The starting design was an 87-residue minibinder that lay against a ketosteroid isomerase-related protein from Pseudomonadota, meeting it with a helix, a loop and a strand.

Target sequence: MHHPTHAAAASPAAHAPSGTEGGPGDPGALPEAHASERLILAYYDAFNRGDWAAMLDCLAEDVAHDINQGGRQVGKQAFAAFLKHMERCYREKLVDLVVMLDATGTRAAAEFVVEGEYLATDEGLPPAQGQRYVLPAGAFLTIRDGRIGRLSMAYNLADWMRQVGG

Starting binder sequence: SNSEEDEPVVVEAIVLDEEIQEELARKIVKFQKKVVKEWEEEGKPEFDDDEPVVLIEVFPDGTVKVTLPRGYAEELRKLIEEFLEEN

This is the structural model for those sequences.
């Protein structure tokens, strides 16, 4: 079964209520957590600007990309191909981003909403007819050496299928 | 170069230990960078937008699957064999 490569993977950094601001009452945040949060916000801001090169610069050379309900692809080359595929099939903007980090800044989660348009048929999915969709989604991330080492996507594929399939 | 040597083929290994699997994947990424550099230096077509020259996939059952040009498959098999002998 071909899993959709649906790009529920971005948001504007300027919209994010930030975990770095976790408020003046977040004594558990280490400097590394603040750096990790800035990295993740930059990554998602680049997505919303359509700046794929900037997104790739946020990733480790051996980044693990876990596709929702799919397999893991390793390395920036596969991720670049994934972005080109997503750009062809979808137009997406992420809103309402919240970034959450553990105290060490090595594990993170991002919660957001995808506002999108389905432009070209992605193999194995319903035909694209320009359907608009609104999809709650998230990602789980690992940060190492100042780069995103793992990006594991999560969203309700059945909900997306219902919105675009009619 | 020989067009048959440019055809994509699959090389697989099964690695059940996640840490060892991640280490293998990192070594394969370094190999991938070498292949892409050589591919470009030989004047072969640039990476297709949707089809990477080398694709590295990992599955929950521990399979590490690499799709790459046939001419590089033996090199990769040796890399994997040497890695597994050490681990």
């Amino acid at each position: 079964m071909h899993h959709p490569t649906h790009a529920a993977a971005a948001s504007p950094a300027a919209h994010a209520p930030s975990g770095t601001e976790g408020g003046p009452g977040d004594p558990g945040a280490l400097p590394e957590a603040h750096a990790s949060e800035r990295l993740i916000l930059a990554y998602y801001d680049a997505f919303n600007r359509g700046d794929w090169a900037a997104m790739l610069d946020c990733l480790a050379e051996d980044v693990a990309h876990d596709i929702n309900q799919g397999g893991r692809q390793v390395g920036k080359q596969a991720f670049a191909a994934f972005l080109k595929h997503m750009e062809r099939c979808y137009r997406e903007k992420l809103v309402d981003l919240v970034v959450m980090l553990d105290a060490t800044g090595t594990r993170a989660a991002a919660e957001f909403v995808v506002e999108g348009e389905y432009l070209a048929t992605d193999e194995g999915l319903p035909p694209a007819q320009g359907q608009r969709y609104v999809l709650p989604a998230g990602a789980f991330l690992t940060i190492r050496d100042g780069r995103i080492g793992r990006l594991s996507m999560a969203y309700n594929l059945a909900d997306w299928m219902r919105q675009v399939g009619g | 170069s020989n067009s048959e040597e440019d055809e994509p083929v699959v090389v697989e290994a099964i690695v059940l230990d996640e840490e060892i699997q991640e280490e293998l994947a990192r070594k394969i990424v370094k190999f991938q960078k070498k292949v892409v550099k050589e591919w470009e230096e030989e004047g072969k077509p640039e990476f297709d937008d949707d089809e990477p020259v080398v694709l590295i996939e990992v599955f929950p059952d521990g399979t590490v699957k690499v799709t790459l040009p046939r001419g590089y498959a033996e090199e990769l098999r040796k890399l994997i064999e040497e890695f597994l002998e050490e681990n």

The binder's second strand paired with a target strand, with backbone hydrogen bonds from Ile56 to target Val74 and from Val58 to target Arg72. On the binder's first helix, Arg26, Val29, Gln32 and Lys33 faced target Glu61, Asp62 and Gln77. The loop carrying Asp50 and Pro52 ran along a target helix from Gln77 to Arg88. All structures and outcomes here came from computation, not from experiment. Each design was built from the best so far, called the reference, and compared with it.

The first design combined V29R and Q32L, and it ranked far worse than the start. Val29 had rested against target Glu61 and Asp62, and Gln32 had hydrogen-bonded to target Gln77. The variant could not be placed reliably on the target. Crowding by arginine or loss of the polar amide might have been responsible, but the two could not be separated.

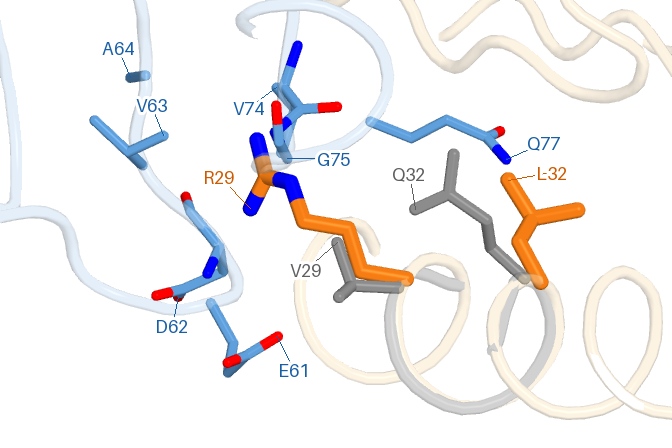
V29R and Q32L laid onto the earlier pose, with old side chains in gray, new ones in orange and target residues, including Glu61, Asp62 and Gln77, in blue. Here and below, any dashes link polar atoms that lie close in one sampled model; some don't hold up in repeat predictions, and the text doesn't count them.

R26L was predicted to bind much more weakly. Leucine still lay against target Asp62, as arginine had. The likely cost was the loss of a positive charge beside an acidic loop, which a hydrocarbon side chain could touch but not complement.

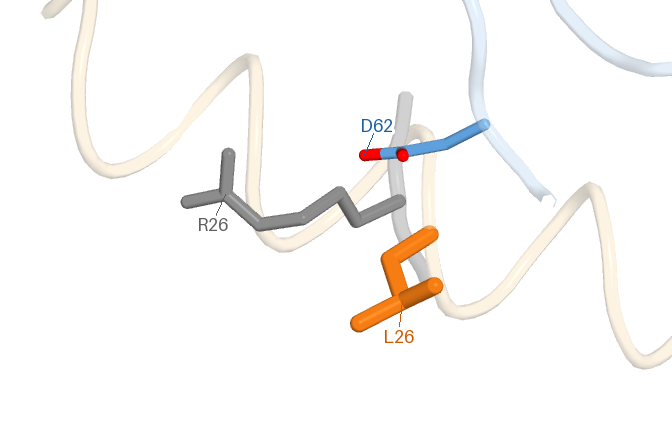
R26L beside target Asp62.

The design carrying E23K and E51R ranked higher and became the reference. Neither position, on the helix or in the loop, held a lasting contact with the target before or after. The added positive charge may have suited the target's acidic groups at a distance, but the contacts did not explain the gain, and neither substitution could be credited alone.

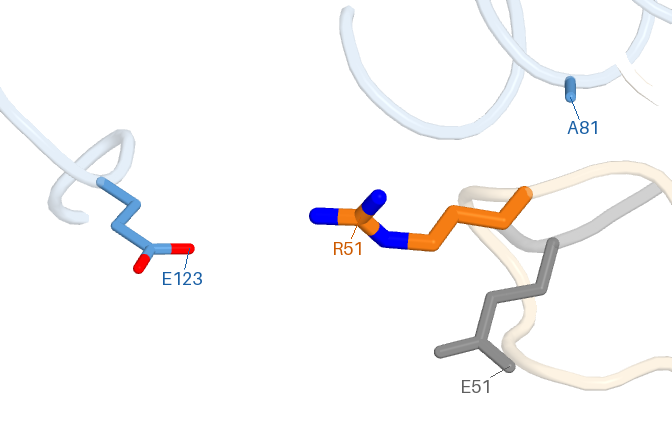
E51R with target Ala81 and Glu123.

Q32I ranked far below this new reference, in which Gln32 lay against target Gln77. With isoleucine, no dependable binding arrangement emerged. Together with the earlier design containing leucine here, this suggested that a hydrophobic side chain was a poor partner for the target's amide.

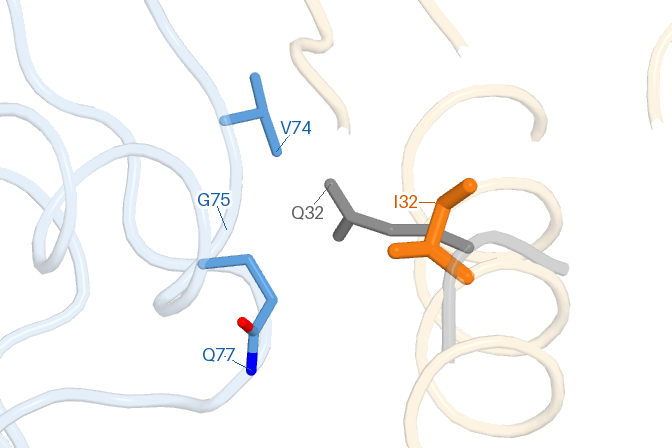
Q32I with target Val74, Gly75 and Gln77.

D49E left the ranking about the same and was not kept. Asp49, in the binder's loop, had only grazed target Ala81, and glutamate found no regular partner. Lengthening a peripheral side chain while preserving its charge apparently mattered little.

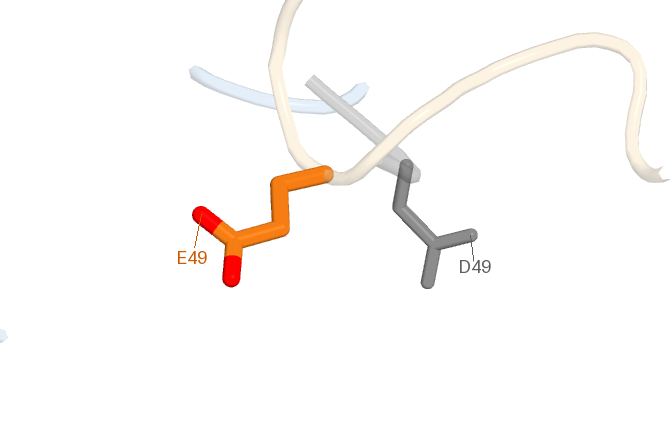
D49E, with no target residue near enough to be drawn.

E46P also ranked level with the reference, which stayed in place. Glu46 had formed a salt bridge with target Lys84, whereas proline merely brushed target Gln77. Either that bridge contributed little, as exposed ion pairs often do, or a stiffer loop made up for its loss.

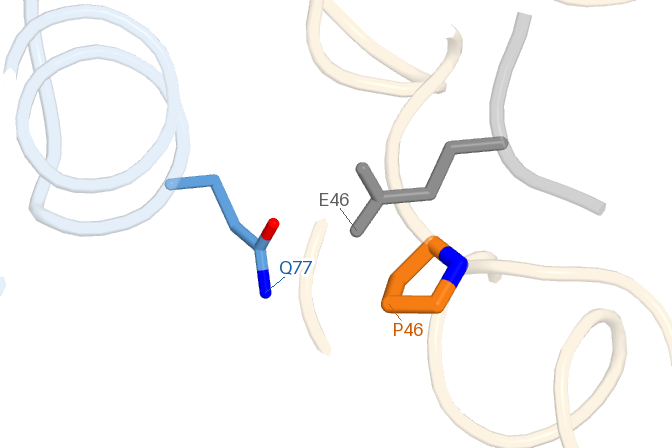
E46P near target Gln77, with the old binder laid onto the new pose.

Together, R26K and L55S were expected to reduce affinity greatly. Lys26 stayed against target Asp62 and formed a salt bridge with it, but also came close to the positive target Arg144. On the strand, serine gave up the packing of Leu55 against target Gln73, and binder Pro52 lost touch with target Ala78. Repulsion, lost packing or both may have outweighed the new bridge.

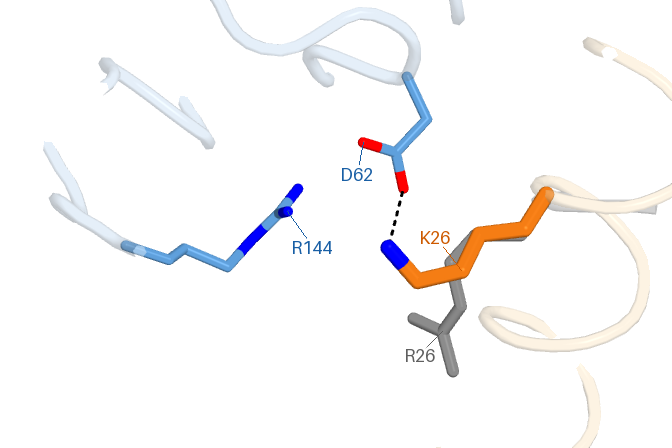
R26K with target Asp62 and Arg144.

The pair D50L and R51V ranked lower. In the reference, Asp50 packed against and hydrogen-bonded to target His85 while forming a salt bridge with target Arg88. Leucine preserved only the packing, and position 51 remained without a stable partner. The missing carboxylate was a plausible cause, although removing the arginine could also have contributed.

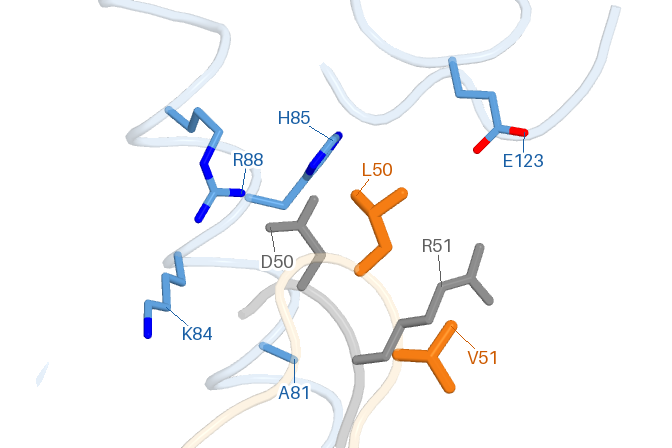
D50L and R51V with target residues including Lys84, His85 and Arg88.

P52F was expected to hurt binding. Proline had nestled against target Gln77, Ala78 and Ala81, but the larger phenylalanine made no consistent contact. Binder Asp50 also lost its bridge to target Arg88, while binder Arg51 hydrogen-bonded to target His85 and approached the like charge of Arg88. Proline therefore seemed both to fit the target helix and to hold its own neighbors in position.

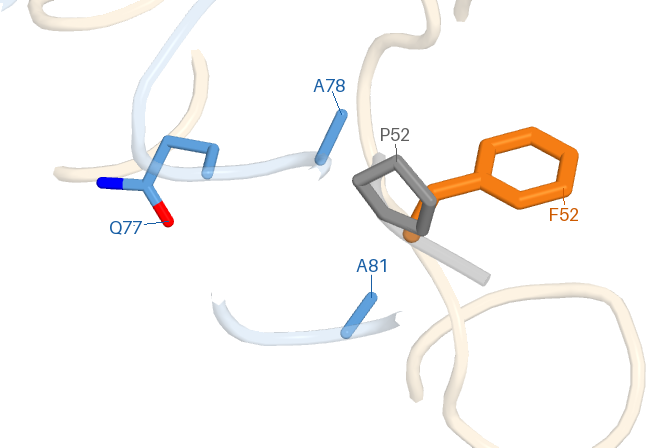
P52F with target Gln77, Ala78 and Ala81.

On its own, R51A ranked worse. Neither side chain engaged the target steadily, yet neighboring Pro52 came away from target Gln77 and Ala78, while binder Arg26 gained a salt bridge to target Asp62. Arg51 thus appeared to matter indirectly, perhaps through its charge or its influence on the loop's shape.

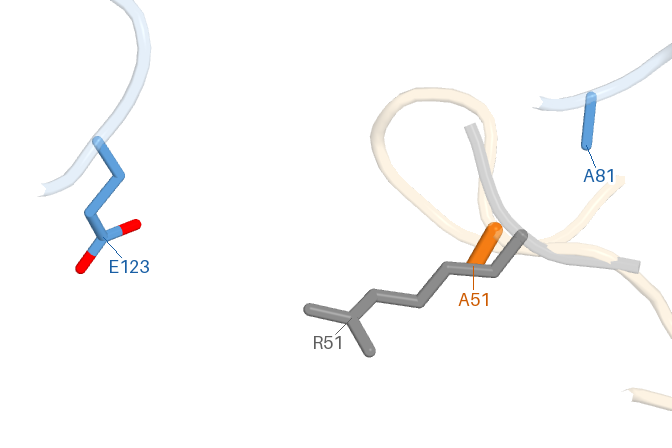
R51A with target Ala81 and Glu123.

With E57F, the design ranked far lower. Glu57, on the pairing strand, had made only glancing contact with target Arg72 and Gln73, and the variant had no trustworthy placement. Such light contact did not explain so large a drop, though an acid may have suited the nearby arginine better than an aromatic ring did.

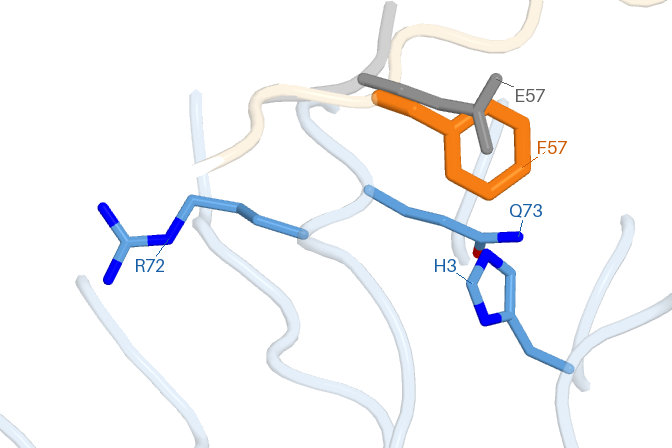
E57F with target His3, Arg72 and Gln73.

A design with R51Y and V58W was predicted to bind far more weakly. Trp58 retained the backbone hydrogen bond and packing with target Arg72, and Tyr51 reached target His2. Binder Arg26 gained a bridge to target Asp62 but drew near the positive target Arg144. Losing Arg51 had already proved unfavorable, and bulk on the strand may have added to the cost, but the share of each was unresolved.

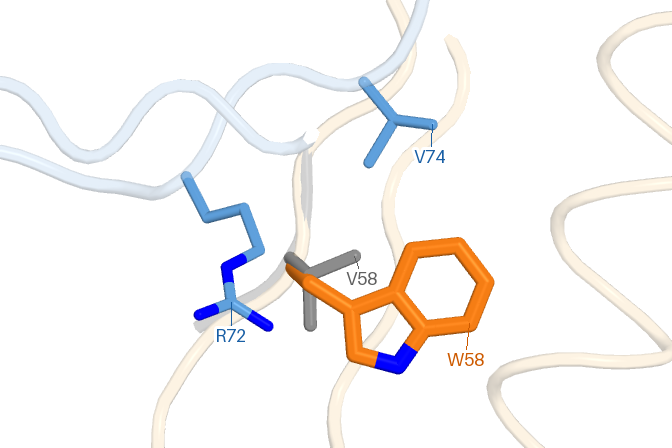
V58W with target Arg72 and Val74.

K33G made no appreciable difference to the ranking and was not carried forward. Glycine removed the salt bridge from Lys33 to target Glu61 and supplied nothing in its place. As at binder position 46, an ion pair that looked useful in the model seemed to be dispensable.

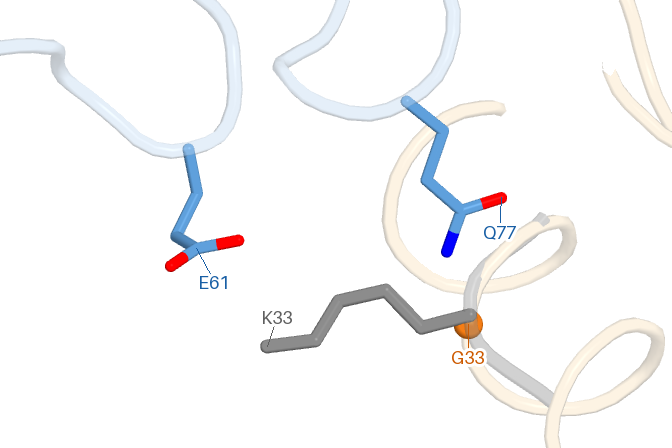
K33G with target Glu61 and Gln77.

Q32E was expected to enhance affinity, and this design became the reference. Glutamate lay against target Gln77 just as glutamine had, and binder Pro52 lost its contact with target Ala78, so no added contact accounted for the gain. Unlike leucine or isoleucine, glutamate kept glutamine's shape and remained polar. Its charge may also have been welcome near the start of the target helix, since helix amino termini tend to favor acidic groups.

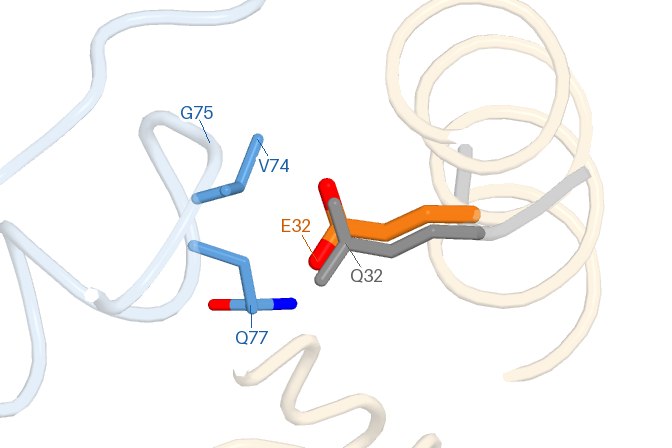
Q32E with target Val74, Gly75 and Gln77.

Combining V29W with V58D gave a design that ranked far worse. Trp29 still covered target Glu61 and Asp62 and extended to Val74, and binder Phe59 picked up target Gly71. However, binder Arg26 left target Asp62, and binder Lys33 lost its bridge to target Glu61. Asp58 kept the backbone hydrogen bond to target Arg72 but no longer packed against it, and formed no salt bridge. The tryptophan may have displaced the helix, the aspartate may have loosened the strand, or both.

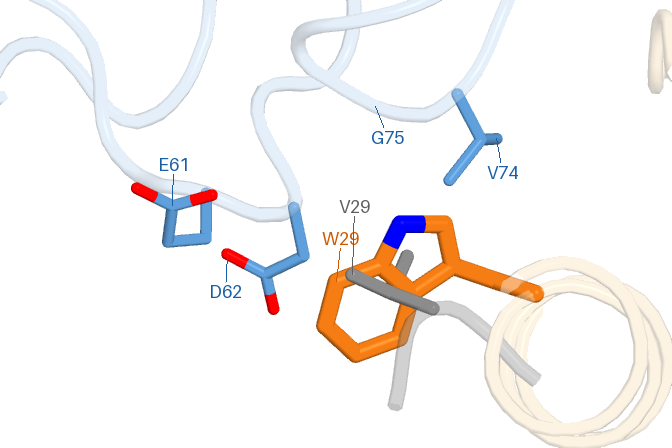
V29W with target Glu61, Asp62, Val74 and Gly75.

E82K ranked about even, leaving the reference unchanged. This position on the binder's second helix had no persistent contact with the target in either form. Adding positive charge was evidently not a benefit everywhere on the binder.

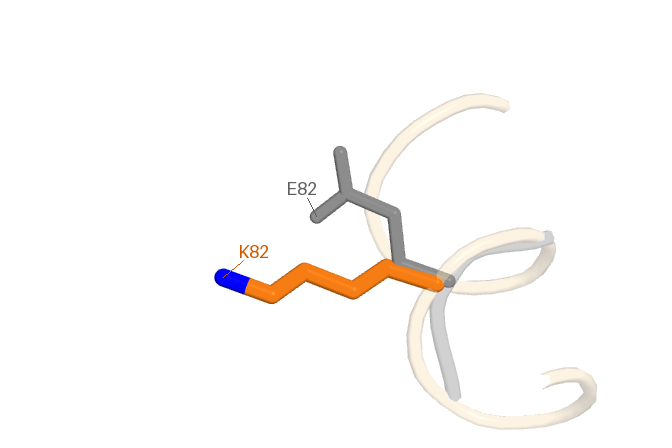
E82K, with no target residue close enough to appear.

The A25L design was predicted to bind more tightly and became the reference. Ala25, on the first helix, had scarcely reached target Val74, whereas leucine packed against it. Binder Ile56 already rested on that valine, so the longer side chain probably enlarged a small hydrophobic patch within a largely polar site.

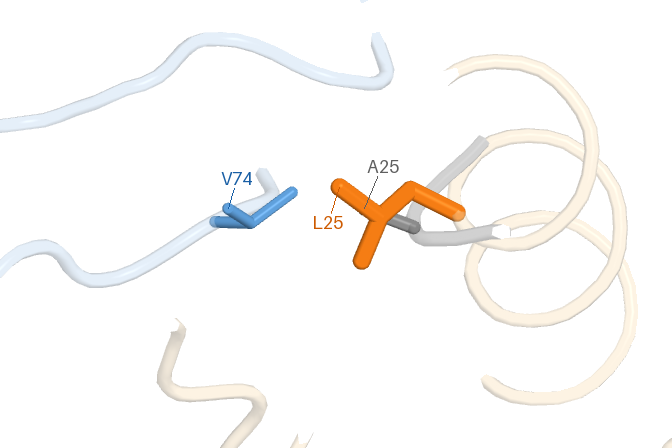
A25L beside target Val74.

That design was the best overall. It carried E23K, A25L, Q32E and E51R, ranked far higher than the start, and had a confidently predicted interface.

Final binder sequence: SNSEEDEPVVVEAIVLDEEIQEKLLRKIVKFEKKVVKEWEEEGKPEFDDDRPVVLIEVFPDGTVKVTLPRGYAEELRKLIEEFLEEN

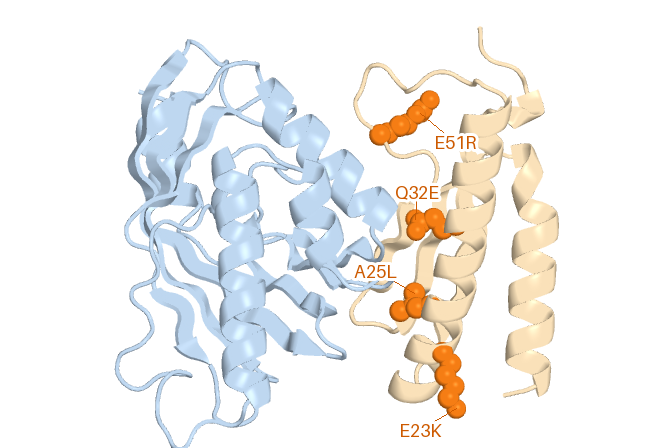
The whole final complex, with the target in pale blue, the binder in pale orange and the side chains that differ from the start as orange spheres.

Taken together, the predictions favored a binder that paired its strand with target Arg72 to Val74, using the backbones of Ile56 and Val58, with Leu55 against target Gln73. They also favored covering target Val74 with aliphatic side chains from both strand and helix, at binder positions 56 and 25. Further along the helix, the preferred pattern was arginine at 26 beside target Asp62, a compact valine at 29 against the acidic loop, and a polar residue at 32 facing target Gln77, with glutamate the best of those tried. In the binder's loop, the higher-ranked designs kept Pro52 against the target helix, Asp50 toward target His85 and Arg88, and arginine at 51 despite its lack of a direct partner.

The predictions argued against hydrophobic replacements at binder positions 26 and 32, phenylalanine at 52 or 57, and removal of Arg51. Large residues at 29, leucine at 50, serine at 55, and tryptophan or aspartate at 58 also looked best avoided, though each was seen only alongside another substitution. Positions 33, 46, 49 and 82 tolerated the changes tried. Overall, the modelled site favored well-fitted packing and suitably placed polar groups over sheer bulk or extra salt bridges.